# Editing a minibinder against a Thauera tail protein

The starting design is a 91-residue minibinder: SEAEVDALTDELMAEFERYLAEEGLGEGFRAKRAEIRRLVRRKVRRFLRRLERGESSLSAEEQLARMIEEAKLLAEPGAQVIAVPNDPVLQ

Its target is a tail protein from Thauera sp.: MAEGDGLIYNILKGKLFQKQIDMENDTLKLALVTGYTPDIDTHVGYSDISGSELSGTGYTAGGAALANATVTIDTDNDKAYVDADNVTWAAIDAGTPSHAILYSDTATGKPLICYWELTTATNGGSYTLAFDSGGIIEAA

This is the structural model for those sequences.
């Protein structure tokens, strides 16, 4: 288990089939939590993780919104992927997150999308989650 | 082409280095050059791909301004960049 490792919550699969989450047009937010133990089967919405959310300077409950979320359909490689700008907290001193959790702030129930594991402490400066060049979430 | 992406990326990196040096962030830029280049290259690639498909979102001027501000944040002392590679896969 390493920093940056991530998994999709199973609720996402259902919500996509039900047309309840629009990965391009929903407001997607990235929350930072600590002391959280993921359960991709039973954790379904923001209310399941809000009790573990960071508190401290520079962090606002609910997390940071993604900018420029885009879905790309890549038929040459038999996949589609979601991409967005990197997320930065400009001046955060709120302890050490254990996970970053992406969720839809728009869809009913604020359904969870995925998480990444984190081990790097905040330090009062900027804290940037840098997404991979291949995107954030891949459907293959 | 990836060659076009790299050429424009390198041009912007040179421009950003000059700009950030004037802002007192020259050392920070050098310390985070690889991270800043990945950010710029990623945005350049997305921009050029959208042009090829006739799609648009932000003007080139707005995208450049956002790139500069992000680069400044990465170049600041104490800035932390956490890579989140190999995104979750929906099967």

All structures and outcomes here are computed, not measured.

The binder's second helix sets positive side chains against target Asp83 and Asp85. Its first strand pairs with the target backbone around Thr128 and Ala130, and its second around Glu138. Below, residues belong to the binder unless marked as the target's.

## Mutant 1

Problem: Should Gln80→Arg, Ile82→Asp, Ala83→Pro and Asp87→Tyr go into affinity maturation?

Solution: No; they are predicted to undermine binding. No reliable pose emerges. Charging the position that touches target Tyr127 and Leu129 could hurt, as could proline within a strand.

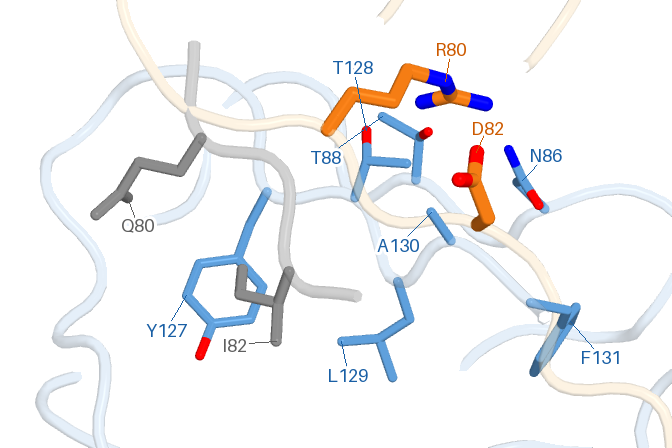
Ile82→Asp and Gln80→Arg, overlaid on the earlier pose near target Tyr127 and Leu129, with old side chains gray, new ones orange and target residues blue. In every panel, a dashed line is a polar contact in that particular model; only those that persist from model to model count as bonds in the text.

## Mutant 2

Problem: Are Val84→Met and Asp87→Phe enhancing, neutral or detrimental for affinity?

Solution: Enhancing, by prediction; this becomes the current lead. Met84 keeps valine's contacts and adds target Leu129 and Asp132. Where Asp87 makes no lasting contact, Phe87 nestles against target Leu7, Ile8, Trp116 and Ile137 and gains backbone pairing. Both edits plausibly cover more hydrophobic surface.

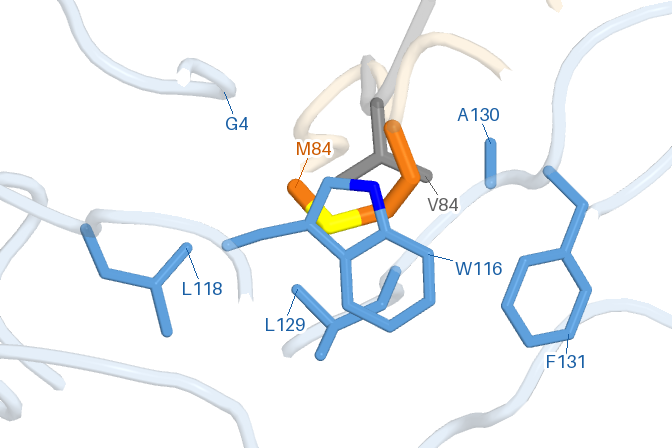
Val84→Met beside target Trp116, Leu129 and Phe131.

## Mutant 3

Problem: Is Arg50→Val with Leu90→Met a gain, a loss or neutral for binding?

Solution: Neutral, as modelled; the current lead stays. Val50 gives up a faint contact with target Thr70. Met90, unlike leucine, reaches target Phe17 and pairs with target Ala140, without evident benefit.

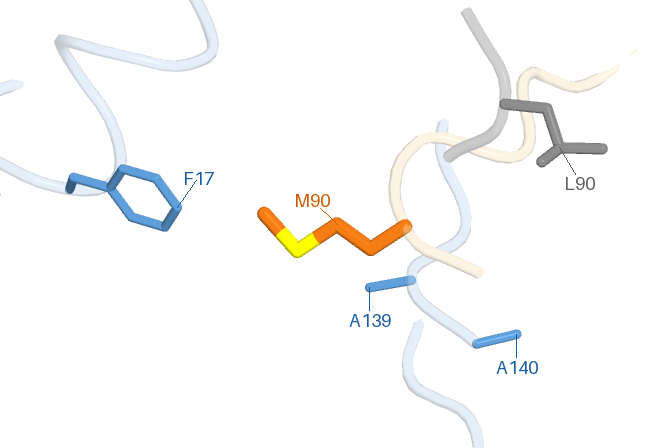
Leu90→Met near target Phe17 and Ala140, with the old binder overlaid on the new pose.

## Mutant 4

Problem: Do Leu90→Met and Gln91→Val make the binder bind better?

Solution: No, predicted binding stays about the same, so neither is kept. Gln91's glancing contact with target Lys13 gives way to equally light contacts around target Ala139 and Ala140.

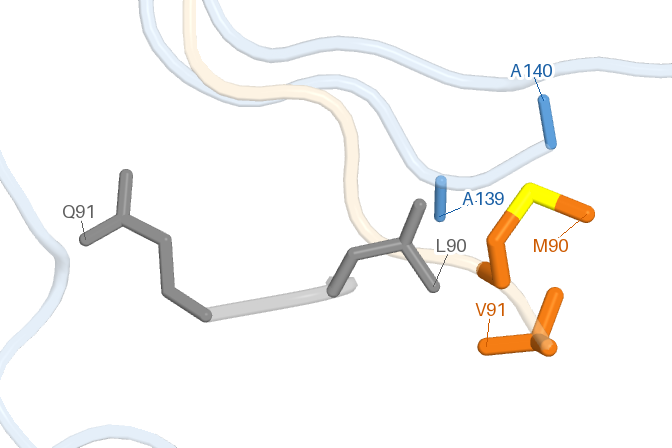
Leu90→Met and Gln91→Val near target Ala139 and Ala140, with the old binder overlaid on the new pose.

## Mutant 5

Problem: Should Arg46→Thr and Val89→Ala go into affinity maturation?

Solution: Optional; computed binding seems unaffected, and the current lead stands. Position 46 loses its salt bridge to target Asp85, and position 89 its backbone bond to target Glu138. The contacts do not explain this tolerance.

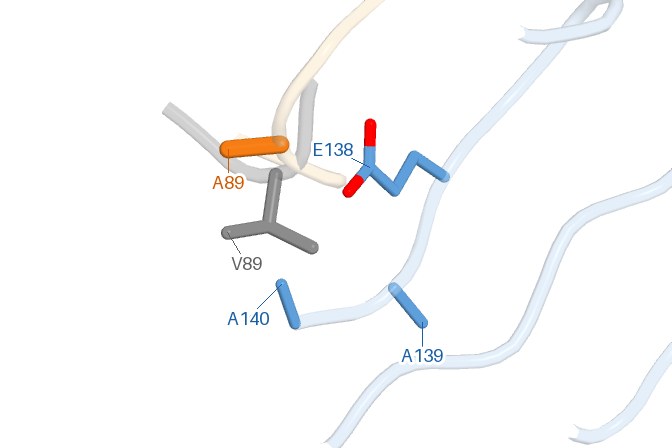
Val89→Ala beside target Glu138 and Ala139.

## Mutant 6

Problem: How do Ile82→Val, Met84→Val, Asn86→Asp and Phe87→Tyr classify: enhancing, neutral or detrimental?

Solution: Strongly detrimental to predicted affinity, with no dependable pose. The edits shorten two side chains lying against target Leu129, add charge beside target Ile136 and put a hydroxyl on the ring facing target Trp116. Their effects cannot be separated here.

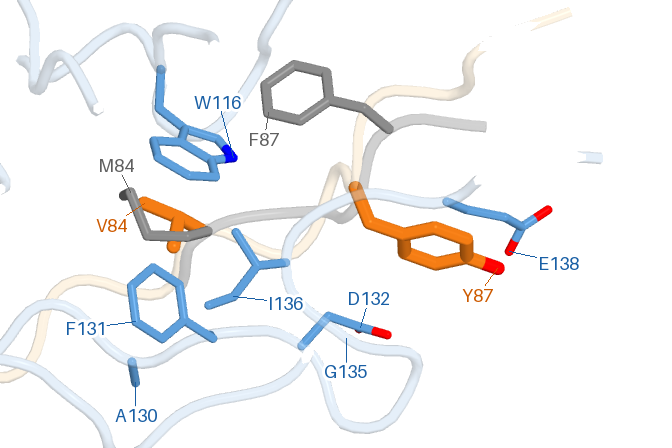
Phe87→Tyr and Met84→Val with target Trp116, Phe131 and Ile136.

## Mutant 7

Problem: Is Ile82→Val with Phe87→Tyr a gain, a loss or neutral?

Solution: Neutral for predicted binding, and not adopted. Val82 retains isoleucine's contacts. Tyr87 leaves the hydrophobic patch and hydrogen-bonds to target Glu138, perhaps compensating. Mutant 6's decline therefore probably involves Met84→Val, Asn86→Asp or both.

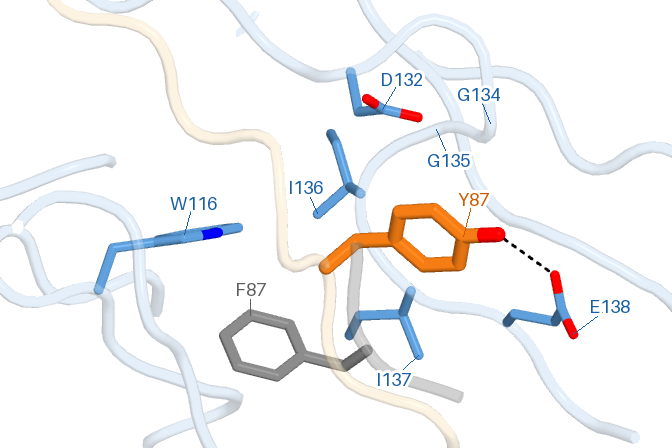
Phe87→Tyr near target Asp132, Ile136 and Glu138.

## Mutant 8

Problem: Do Arg50→Val and Ile68→Arg improve binding?

Solution: Yes, predicted binding goes up, and both join the current lead. Neither new residue holds onto the target, though Arg42 and Arg46 gain hydrogen bonds to its backbone. Val50 brings no gain in mutant 3, which hints at an indirect effect of Arg68.

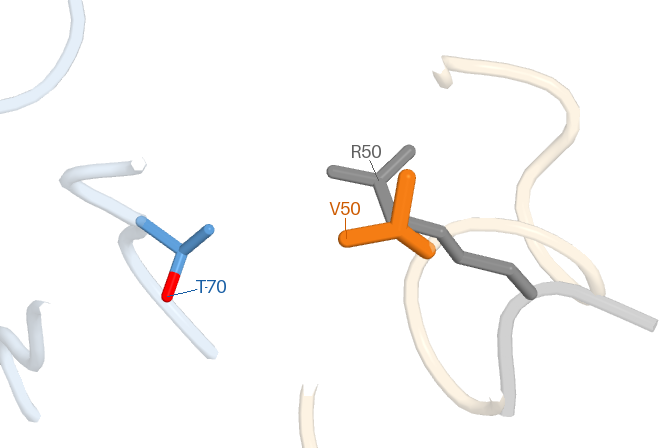
Arg50→Val near target Thr70.

## Mutant 9

Problem: Should Arg42→Lys, Leu73→Ile, Pro88→Ile and Gln91→Val go into affinity maturation?

Solution: Yes; they are expected to boost binding, and all carry forward. Lys42 keeps the salt bridge to target Asp83 with fewer hydrogen bonds, and position 73 loosens its contacts. Ile88 now rests on target Glu138, while Val89 and Val91 pair with target Ala140. The extended pairing may outweigh the losses.

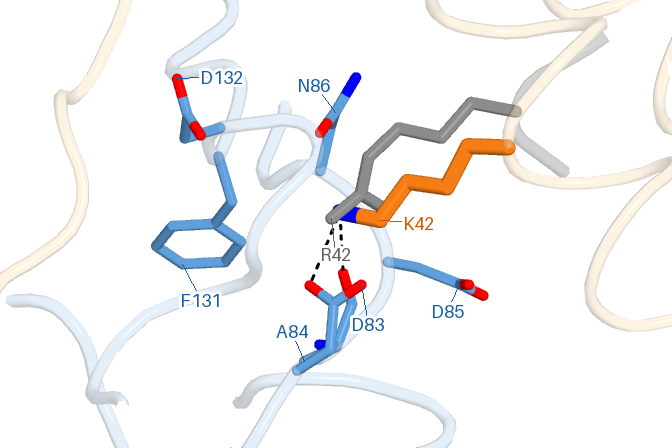
Arg42→Lys near target Asp83, Ala84 and Phe131.

## Mutant 10

Problem: Are Arg49→Tyr and Val81→Asn enhancing, neutral or detrimental?

Solution: Enhancing for modelled affinity; both enter the current lead. Arg49 only grazes the target, whereas Tyr49 lies on target Thr70 and Thr72 and hydrogen-bonds to the backbone of target Ile73. Asn81 loses packing against target Thr128, making tyrosine the likelier contributor.

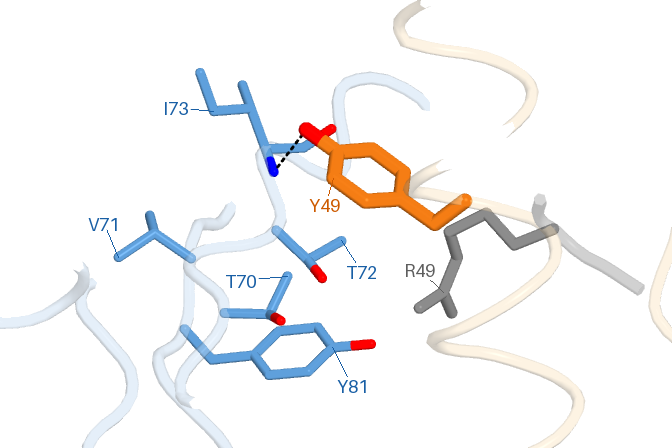
Arg49→Tyr beside target Thr70, Thr72 and Ile73.

## Mutant 11

Problem: Is Tyr49→Arg with Leu90→Met a gain, a loss or neutral?

Solution: A predicted loss. Arg49 surrenders the ring's packing and hydrogen bond, while Met90 sits more snugly on target Ala140. Since Met90 appears in two neutral mutants, removing tyrosine is the probable cause.

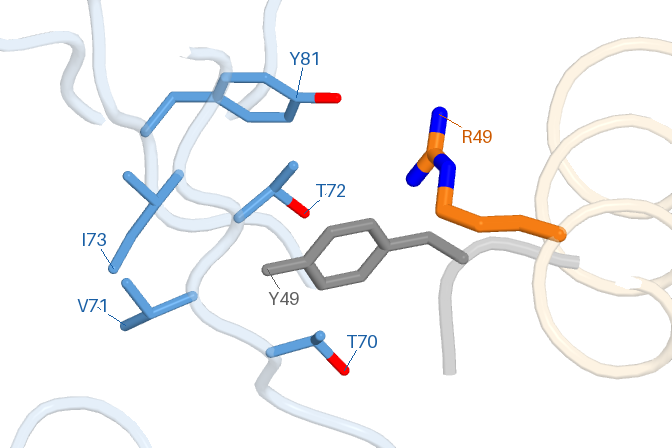
Tyr49→Arg near target Thr72 and Tyr81.

## Mutant 12

Problem: Do Pro85→Tyr and Asn86→Val make the binder bind better?

Solution: No, it is predicted to bind far worse. Tyr85 adds contact with target Asp5, and Val86 with target Gly134, Gly135 and Ile137, while Ile88 slips off target Glu138. These contacts hardly explain the drop; proline's rigidity or asparagine's ease in turns may shape this loop.

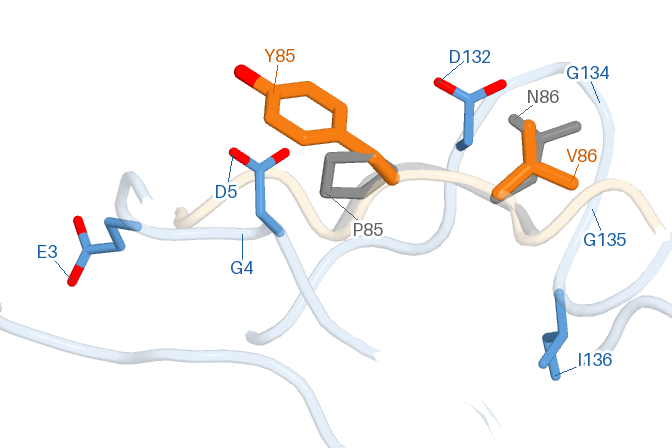
Asn86→Val and Pro85→Tyr near target Gly4, Asp5 and Asp132.

## Mutant 13

Problem: Should Arg46→Ala and Tyr49→Arg go into affinity maturation?

Solution: No; they weaken computed binding. Ala46 loses salt bridges to target Asp83 and Asp85, and Arg49 again forfeits tyrosine's contacts. Mutant 11 declines even with Arg46 present, so alanine's share is uncertain.

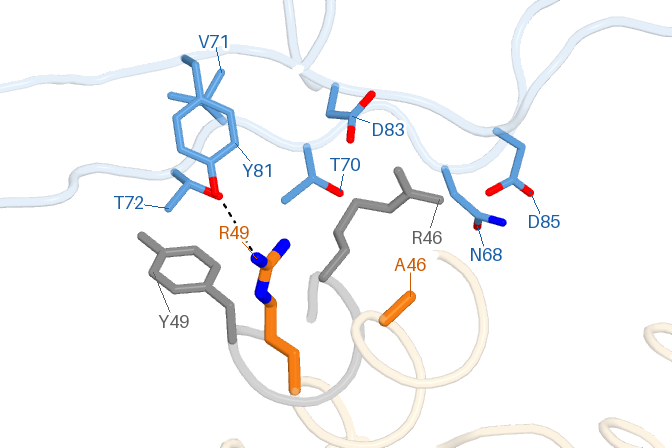
Arg46→Ala and Tyr49→Arg near target Thr72, Asp83 and Asp85.

## Mutant 14

Problem: Are Arg45→Lys, Arg46→Glu, Gln63→Ile and Met84→Gln enhancing, neutral or detrimental?

Solution: Severely detrimental, by prediction, and the binder cannot be placed reliably. Glu46 may repel the target aspartates, Ile63 cannot keep a side-chain hydrogen bond to target Asn68, and Gln84 brings polarity to a hydrophobic site. Arg45 has little contact to lose.

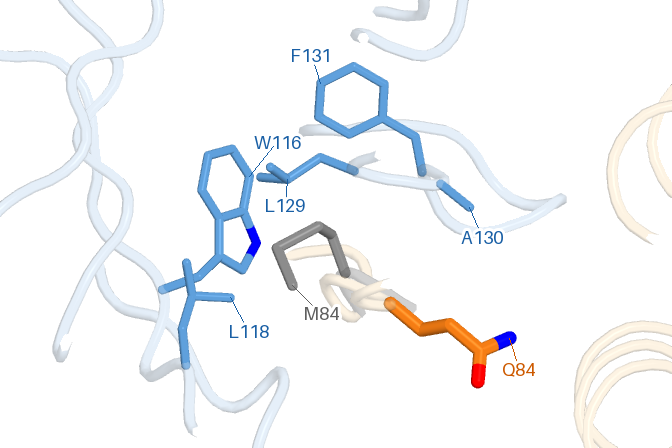
Met84→Gln with target Trp116, Leu118 and Phe131.

## Mutant 15

Problem: Is Met84→Leu with Phe87→Tyr a gain, a loss or neutral?

Solution: A loss in modelled binding. Leu84 no longer reaches target Leu118. Tyr87 stays in phenylalanine's site this time, hydrogen-bonding to the backbone of target Leu7 and Tyr115. Tyrosine is tolerated in mutant 7, so leucine's shorter reach may matter, though burying the hydroxyl could also cost.

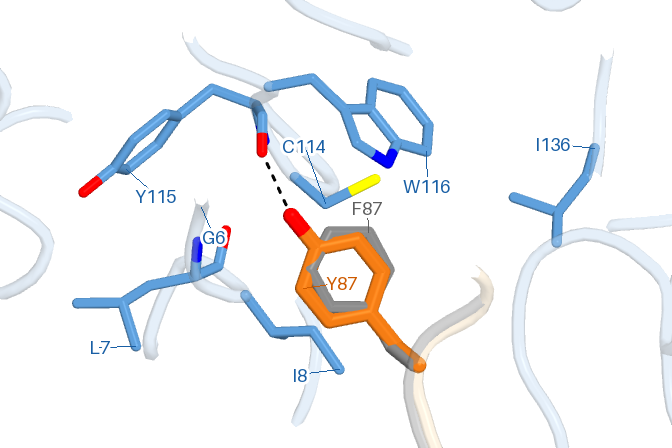
Phe87→Tyr beside target Leu7, Tyr115 and Trp116.

## Mutant 16

Problem: Do Lys43→Met and Asn81→Val improve binding?

Solution: Yes, predicted binding rises, making this the current lead. Val81 restores packing on target Thr128, and its branched side chain suits a strand. Met43 gives up a salt bridge to target Asp85, which appears dispensable. Neither edit is tested alone.

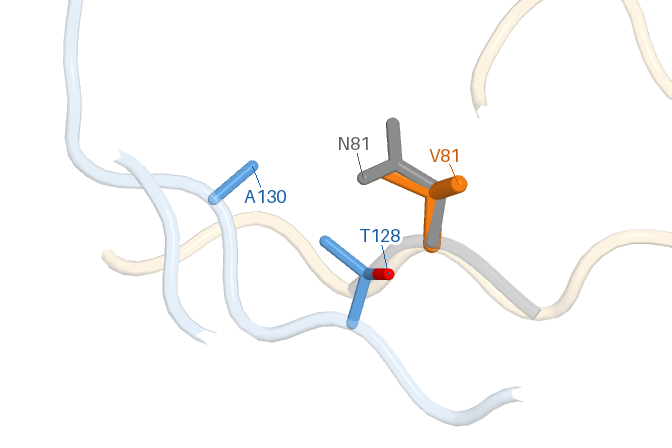
Asn81→Val beside target Thr128 and Ala130.

## What this target wants

Mutant 16 is the best design overall, with predicted binding far better than the start: SEAEVDALTDELMAEFERYLAEEGLGEGFRAKRAEIRRLVRKMVRRFLYVLERGESSLSAEEQLARMREEAKILAEPGAQVIAMPNFIVLV

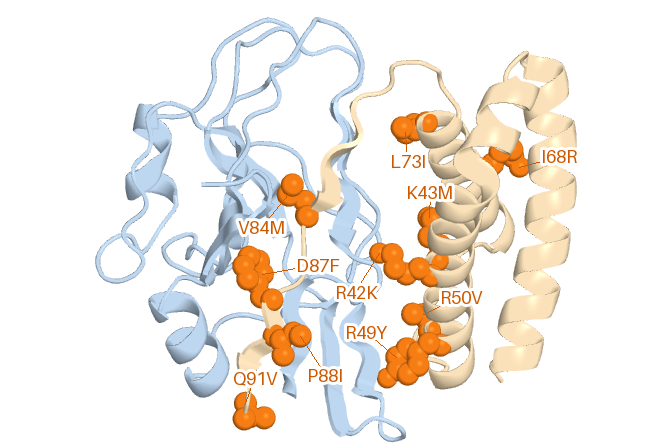
The final complex, with the target pale blue, the binder pale orange and side chains that differ from the start as orange spheres.

The predictions favor two strands paired with the target backbone, carrying hydrophobic side chains: isoleucine or valine at 82, long and flexible Met84, and aromatic Phe87, the last two flanking target Trp116. Val81, Ile88 and Val91 accompany gains, and Pro85 and Asn86 are the favored link between the strands.

On the second helix, they favor Tyr49 against target Thr70 and Thr72. Positive residues at 42 and 46 complement target Asp83 and Asp85, although threonine at 46 is tolerated in an earlier design.

The predictions argue against charge or proline in the first strand, shorter or polar residues at 84, replacing the linking pair, negative charge at 46 and arginine at 49. Each warning comes from combined edits, so it remains an inference.